Designing a helical minibinder against acylphosphatase

The target is an acylphosphatase from Gammaproteobacteria, a small enzyme that hydrolyzes acyl phosphates. The binding site comprises a loop, the helix that follows it, and residues near the C terminus. All structures and outcomes here are predictions, with no affinity measurements behind them.

Target sequence: MFLTVLKSRKIVVSGKVQGVYYRASTREVARQLGLTGWVKNMSNGDVEAITCGESADLDALQKWMQTGPDGASVTALQASEVEMQAFSDFSIIR

Starting binder, 87 residues: SLEARVARLAARRREAKYLVEFLLVKIEDFLIALKQREAAGEGGMTEEERKELRRMVRQLVKAMENLAKEERLLRRAEAELAAAQGQ

Predicted starting complex, target first:
Amino acid sequence: MFLTVLKSRKIVVSGKVQGVYYRASTREVARQLGLTGWVKNMSNGDVEAITCGESADLDALQKWMQTGPDGASVTALQASEVEMQAFSDFSIIR
Amino acid sequence: SLEARVARLAARRREAKYLVEFLLVKIEDFLIALKQREAAGEGGMTEEERKELRRMVRQLVKAMENLAKEERLLRRAEAELAAAQGQ
């Protein structure tokens, strides 16, 4: 029986976050943290992720996302807990 | 064992898939960056950038061929395991 509590979090970042390999870097960090979900470019220039895992791992990903990879310039980050969603991996939506 | 072989091939296939996805997104972000530069009036694709794009496309083709190979190996191993378990 599982003893861990999984949560799902929506994270949206704004700034110079598209065209700087942000999605690929986000997946790699999420994969190393054991998180599942997805990340995508939004039509307004933002990057959105829905991710599932333990609160500590979600916090670690969110903290990394405030900076992102070299070349990114994050000007805003918004996060909210959302209804639990199950995923088999962490994917990039193109 | 058959189970161990399936597990090893599944891991190899997963790695091959990640590389294909990485290269696709890398090419997409490369093109997005060029589009942003053109929209800002800062020029089009240089010869060096054209060469880099061709290199990334060649890498993608090779990664896709490798993924297809890994998928065939995994499917065969899974079929062998299923046959052994069905007896």

The binder meets the site with its first helix. Its Tyr18, Phe22, Val25, Lys26 and Ile32 supply packing, while its Glu21, Glu28 and Asp29 form salt bridges with target arginines. Every mutation is in the binder, and each variant is compared with the parent sequence, meaning the best design so far.

1. The first variant changes valine 25 to alanine and lysine 26 to serine. Val25 packs on target Ile92 and Arg94, and Lys26 on target Tyr21. The pair is predicted to stabilize the complex and becomes the parent sequence. Ala25 keeps the Ile92 contact and Ser26 the Tyr21 contact. Elsewhere, binder Glu15 gains a salt bridge to target Arg31, and binder Lys17 and Tyr18 reach target Asp89. Smaller side chains may let the helix settle closer, though neither mutation can be credited alone.

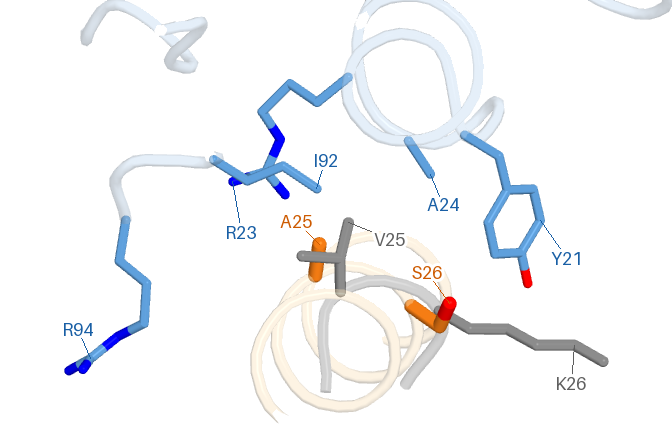
Valine 25 to alanine and lysine 26 to serine near target Tyr21, Ile92 and Arg94, with old side chains gray, new ones orange and target residues blue. Throughout, dashed lines are the polar contacts of just the one model drawn; the text counts only contacts that most of the models share.

2. Leucine 60, in the second helix and without a steady target contact, is changed to alanine. The variant outperforms the parent sequence in silico and is carried forward. Ala60 makes no steady contact either, so the interface does not explain the gain.

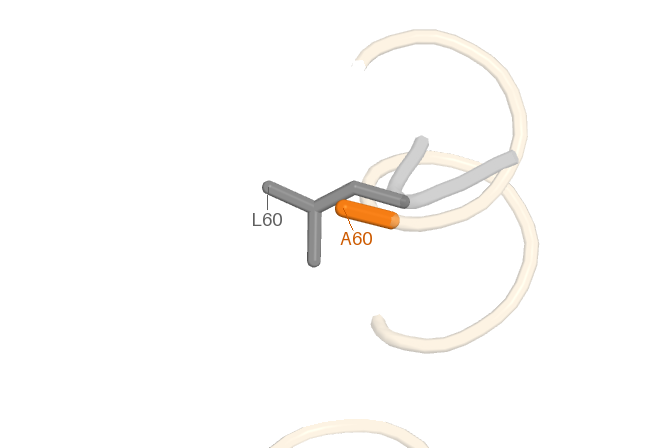
Leucine 60 to alanine, with no target residue close enough to draw.

3. This variant combines glutamate 15 to valine, lysine 17 to histidine and phenylalanine 22 to tyrosine. Glu15 pairs with target Arg31, Lys17 bonds to target Asp89 and Ser91, and Phe22 rests on target Ala24. It scores far below the parent sequence and yields no reliable binding arrangement. Losing two charged side chains or placing a hydroxyl near Ala24 could each contribute.

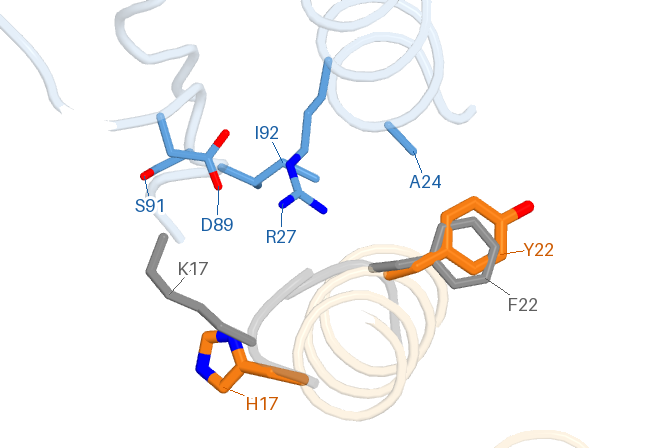
Phenylalanine 22 to tyrosine and lysine 17 to histidine near target Ala24, Arg27, Asp89 and Ser91.

4. The mutations are phenylalanine 22 to leucine, leucine 24 to glutamate and serine 26 to leucine. Phe22 packs on target Ala24 and Ser26 on target Tyr21, while Leu24 has no steady partner. Predicted binding is stronger, and all three enter the parent sequence. Leu22 grazes target Ala24 and Arg27, Glu24 just reaches target Arg94, and Leu26 lies against Tyr21. Leucine plausibly offers that ring more nonpolar surface than serine, and glutamate suits a nearby arginine, but their shares are unresolved.

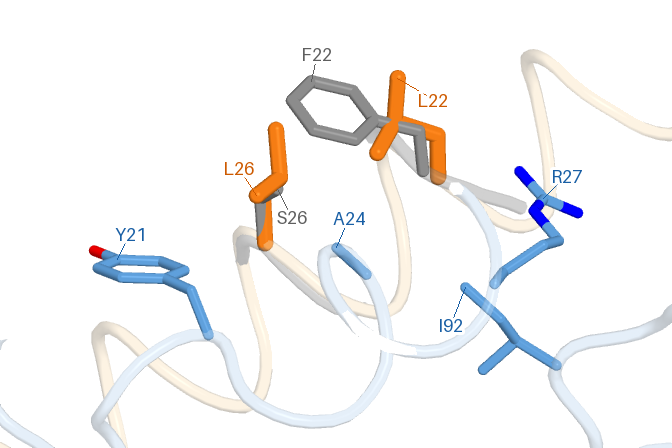
Phenylalanine 22 to leucine and serine 26 to leucine near target Tyr21, Ala24 and Arg27.

5. Alanine 25 is changed to tyrosine. The alanine packs on target Ile92, and its backbone hydrogen bonds to target Arg23. The mutation is predicted to destabilize the complex severely and is discarded. The binder cannot be placed with confidence, probably because the space that holds a methyl group has no room for a ring.

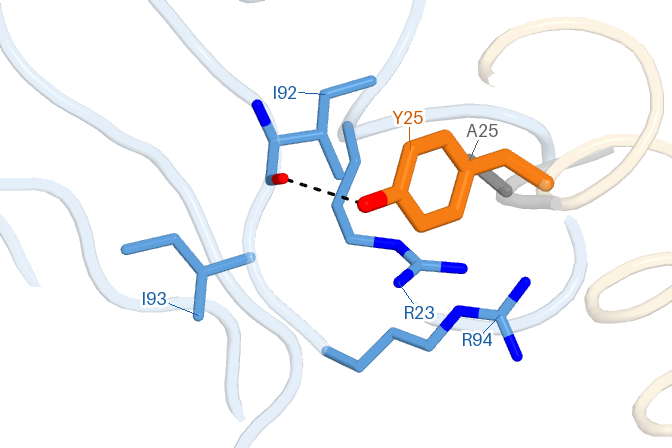
Alanine 25 to tyrosine near target Arg23, Ile92 and Arg94.

6. This variant carries alanine 33 to valine and glutamine 36 to glutamate. Ala33 lightly contacts target Gly19, and Gln36 brushes target Lys16 and Gln18. It underperforms in silico and is not kept. Val33 now packs on Gly19 and Glu36 forms a salt bridge with Lys16, so the contacts do not account for the decline. One possible cost is valine's weaker preference for helices.

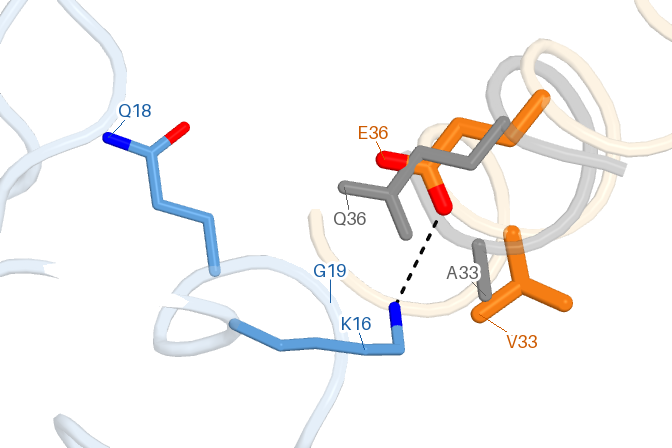
Glutamine 36 to glutamate and alanine 33 to valine near target Lys16, Gln18 and Gly19.

7. Glutamate 21 to phenylalanine accompanies alanine 25 to glycine and aspartate 29 to threonine. Glu21 engages target Arg27, Ser91 and Ile92, and Ala25 meets target Arg23 and Ile92. Asp29 packs on target Gly19 and Tyr21, hydrogen bonds to the Tyr21 backbone and pairs with Arg23. The variant is far inferior by the score, with no dependable model of the complex. Both arginines lose an acidic partner and glycine may loosen the helix, any of which could matter.

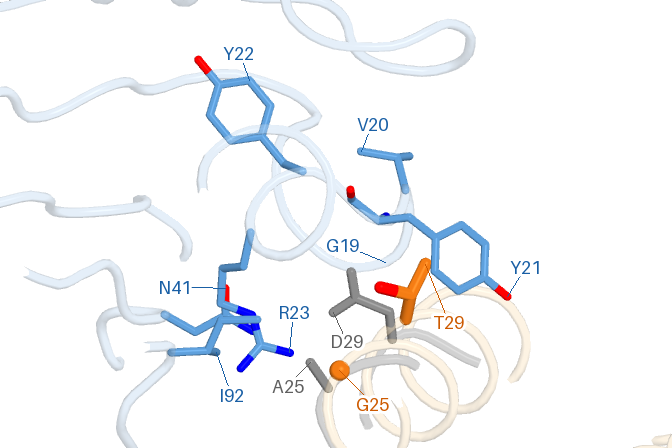
Aspartate 29 to threonine and alanine 25 to glycine, overlaid on the parent's pose near target Gly19, Tyr21, Arg23 and Ile92.

8. Two basic residues trade identities, arginine 14 to lysine and lysine 17 to arginine. Arg14 skims target Asp89, and Lys17 hydrogen bonds to target Ser91. Predicted binding is essentially unchanged, so the parent sequence stays. Lys14 packs on Asp89, and Arg17 exchanges the hydrogen bond for a salt bridge with Asp89. This edge seems to accept either positive side chain.

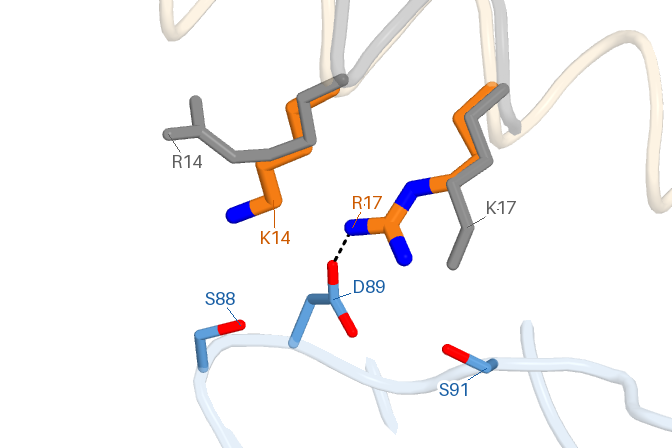
Lysine 17 to arginine and arginine 14 to lysine near target Asp89 and Ser91.

9. Glutamine 59, in the second helix with no steady target contact, is changed to glutamate. The variant scores level with the parent sequence and is not adopted. Glu59 also lies away from the target, where its charge apparently matters little.

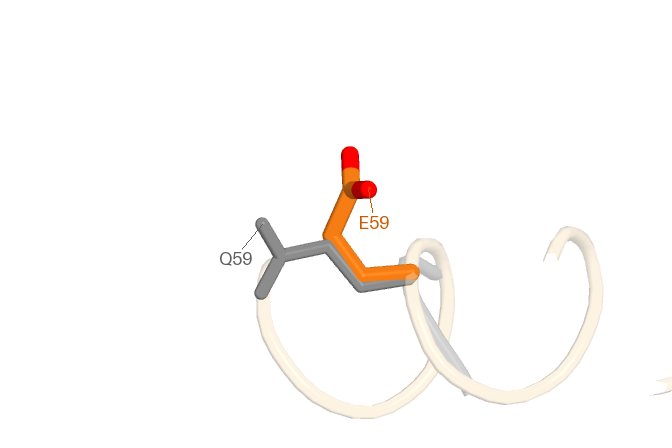
Glutamine 59 to glutamate, with no target residue within drawing range.

10. The next mutation is arginine 14 to valine, at a residue in marginal contact with target Asp89. It performs comparably in silico, and the parent sequence stands. Val14 has no steady partner, which suggests that the original contact contributes little.

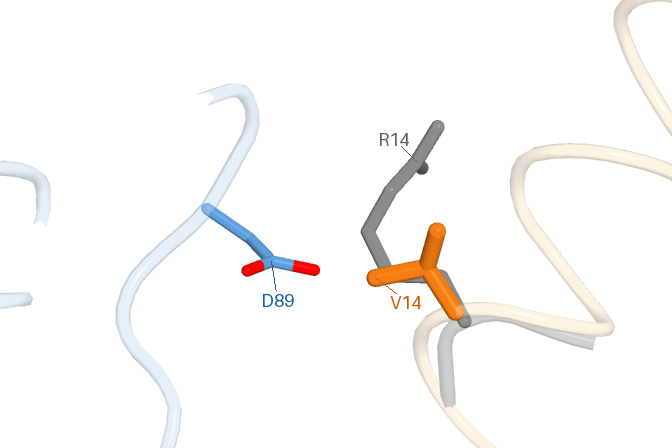
Arginine 14 to valine near target Asp89.

11. Alanine 25, which meets target Arg23 and Ile92, is changed to glutamate. Predicted binding is much weaker, and alanine is retained. Glu25 forms a salt bridge with Arg23 and packs on target Tyr21, Ala24 and Ile92. However, binder Glu21 loses its contact with target Ser91 and its hydrogen bond to the Ile92 backbone. As with tyrosine, size is the likely problem: the longer side chain adds contacts while apparently displacing more useful ones.

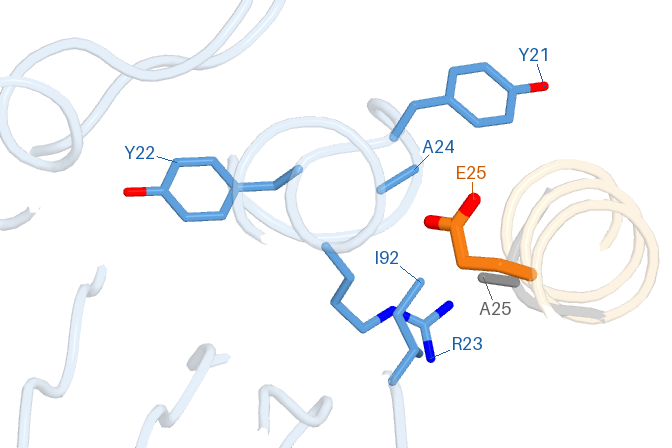
Alanine 25 to glutamate near target Tyr21, Arg23, Ala24 and Ile92.

12. This variant pairs leucine 26 to lysine with glycine 44 to glutamate. Leu26 packs on target Tyr21, and Gly44 occupies a binder loop with no steady target contact. It scores well below the parent sequence and is dropped. Lys26 still packs on Tyr21, and Glu44 finds no partner. Positive charge may be unwelcome near the target's arginines, or the loop may need glycine's flexibility.

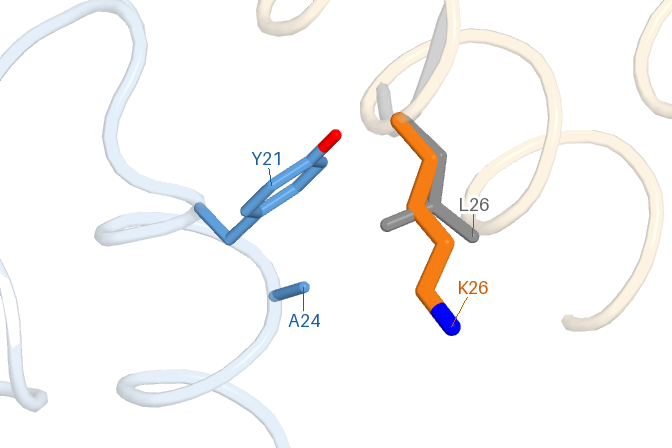
Leucine 26 to lysine near target Tyr21 and Ala24.

13. The mutations are phenylalanine 30 to tyrosine, isoleucine 32 to asparagine and alanine 33 to phenylalanine. Ile32 packs on target Gln18 and Gly19, while Phe30 grazes target Tyr21 and Ala33 grazes Gly19. Together they are predicted to destabilize the complex greatly, leaving its geometry uncertain, and none is kept. Asparagine removes nonpolar surface and the ring at 33 may crowd the target loop, but no single cause is isolated.

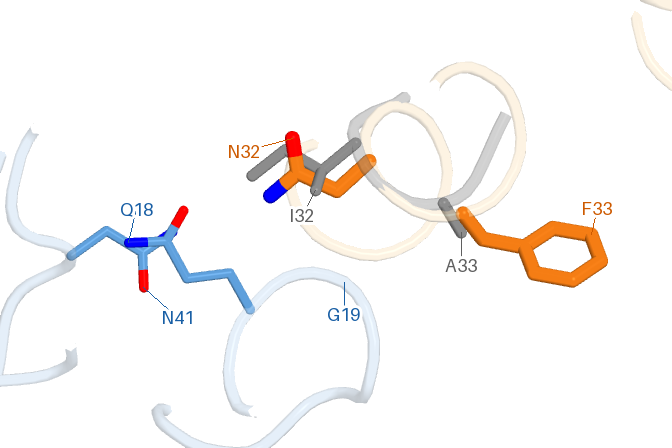
Isoleucine 32 to asparagine and alanine 33 to phenylalanine, overlaid on the parent's pose near target Gln18, Gly19 and Asn41.

14. Tyrosine 18 to methionine is combined with glutamate 21 to glutamine and leucine 26 to phenylalanine. Tyr18 packs on target Arg27 and Arg31, and its backbone hydrogen bonds to Arg27. Glu21 pairs with Arg27 and contacts target Ser91 and Ile92, and Leu26 lies on target Tyr21. The variant underperforms badly in silico and is set aside. Met18 packs on Arg31 and target Asp89, Gln21 holds only Ile92, and Phe26 and binder Leu22 gain packing on target Ala24. Positions 18 and 21 have both released Arg27, a plausible reason for the loss.

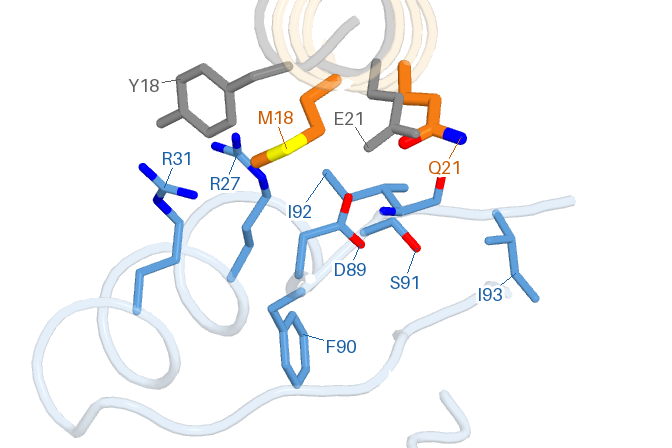
Tyrosine 18 to methionine and glutamate 21 to glutamine near target Arg27, Arg31, Asp89 and Ile92.

15. This variant introduces leucine 22 to tyrosine, aspartate 29 to histidine and isoleucine 32 to tyrosine. Leu22 brushes target Ala24 and Arg27, Asp29 engages target Gly19, Tyr21 and Arg23, and Ile32 covers target Gln18 and Gly19. It is far inferior by the score, and no trustworthy placement emerges. Histidine cannot replace the carboxylate's charge, and the added rings may crowd the interface.

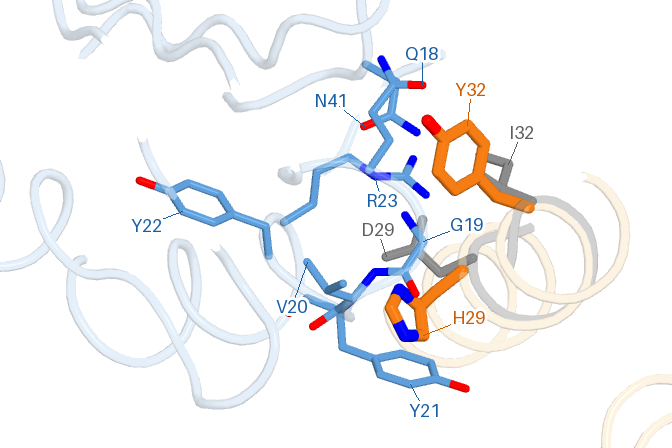
Aspartate 29 to histidine and isoleucine 32 to tyrosine, overlaid on the parent's pose near target Gln18, Gly19, Tyr21 and Arg23.

16. Leucine 26, the partner of target Tyr21, is changed to proline. Predicted binding is far weaker, with no confidently modelled complex, and leucine stays. Proline lacks the amide hydrogen that a helix needs, so it probably distorts the middle of the binding helix.

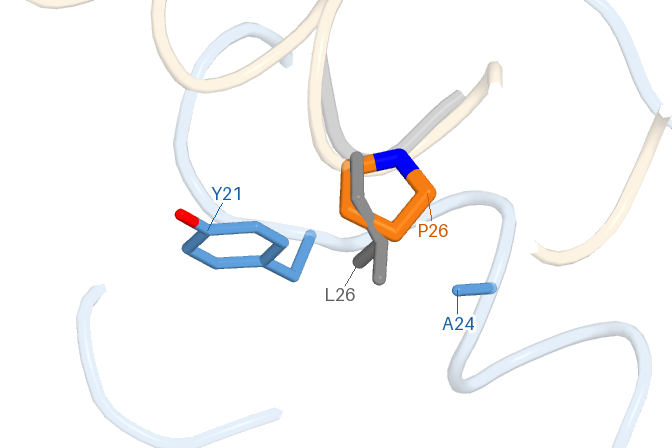
Leucine 26 to proline near target Tyr21 and Ala24.

17. Glutamate 24, in light contact with target Arg94, is changed to lysine. The variant scores below the parent sequence and is not retained. Lys24 has no steady partner, and binder Glu21 no longer packs on target Ser91. Repulsion from Arg94 is a reasonable inference, showing how charge could matter even at a faint contact.

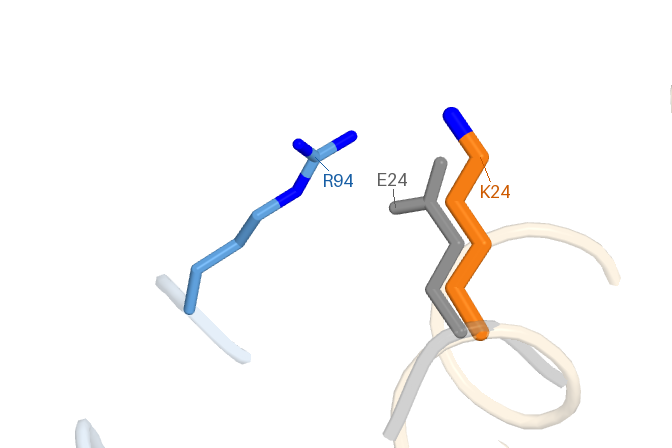
Glutamate 24 to lysine near target Arg94.

18. Leucine 22, which just reaches target Ala24 and Arg27, is changed to aspartate. The mutation is predicted to destabilize the complex sharply and is discarded, although Asp22 forms a salt bridge with Arg27. That bridge may not repay the cost of shedding water beside Ala24, and aspartate is also a poorer helix former than leucine.

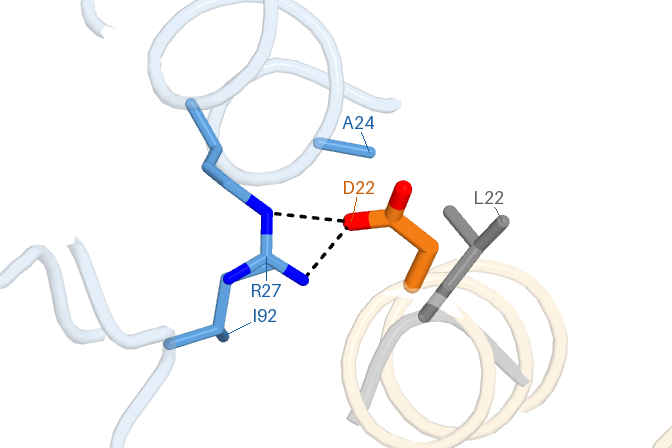
Leucine 22 to aspartate near target Ala24, Arg27 and Ile92.

19. Glutamate 21 is changed to valine. The glutamate pairs with target Arg27, packs on target Ser91 and Ile92, and hydrogen bonds to the Ile92 backbone. The variant scores far below the parent sequence, which is kept. Val21 preserves only the Ile92 packing, and binder Tyr18 loses its backbone hydrogen bond to Arg27. Consistent with variants 7 and 14, this position appears to need a carboxylate linking the target's helix to its C-terminal segment.

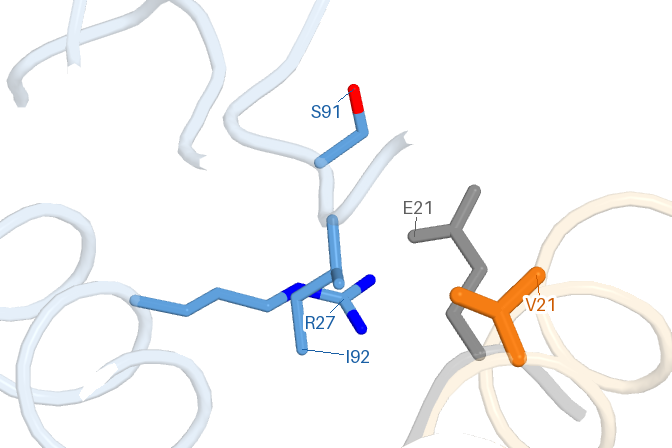
Glutamate 21 to valine near target Arg27, Ser91 and Ile92.

The best design overall is variant 4, which differs from the start by Leu22, Glu24, Ala25, Leu26 and Ala60. It scores far above the starting binder, and its interface is predicted with confidence.

Final sequence: SLEARVARLAARRREAKYLVELLEALIEDFLIALKQREAAGEGGMTEEERKELRRMVRQAVKAMENLAKEERLLRRAEAELAAAQGQ

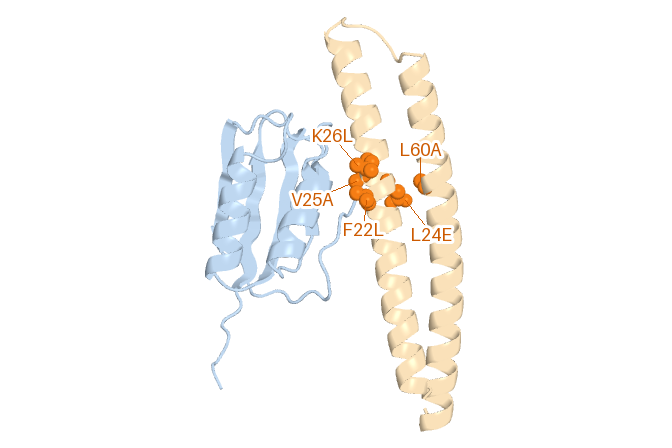
The final complex, with the target pale blue, the binder pale orange and side chains that differ from the start as orange spheres.

Against this target, the predictions favor an unbroken helix with precisely placed acidic residues. Binder Glu21 pairs with target Arg27 and bonds to the Ile92 backbone, while binder Asp29 pairs with target Arg23 and bonds to the Tyr21 backbone. Between them, position 25 calls for a small side chain, with alanine the best tried. Binder Tyr18 on target Arg27 and Arg31, Leu26 on target Tyr21, and Ile32 on target Gln18 and Gly19 supply the packing. The evidence at binder positions 18, 29 and 32 comes only from combined mutations, and Glu28, which also pairs with target Arg23, is untested.

The predictions also favor leucine over aspartate at binder position 22 and glutamate over lysine at 24, while 14 and 59 appear tolerant. They count against bulk at 25, proline at 26 and loss of the charge at 21. A new salt bridge is not enough to justify a mutation, since the variants that add one at 22, 25 or 36 are all predicted to bind more weakly.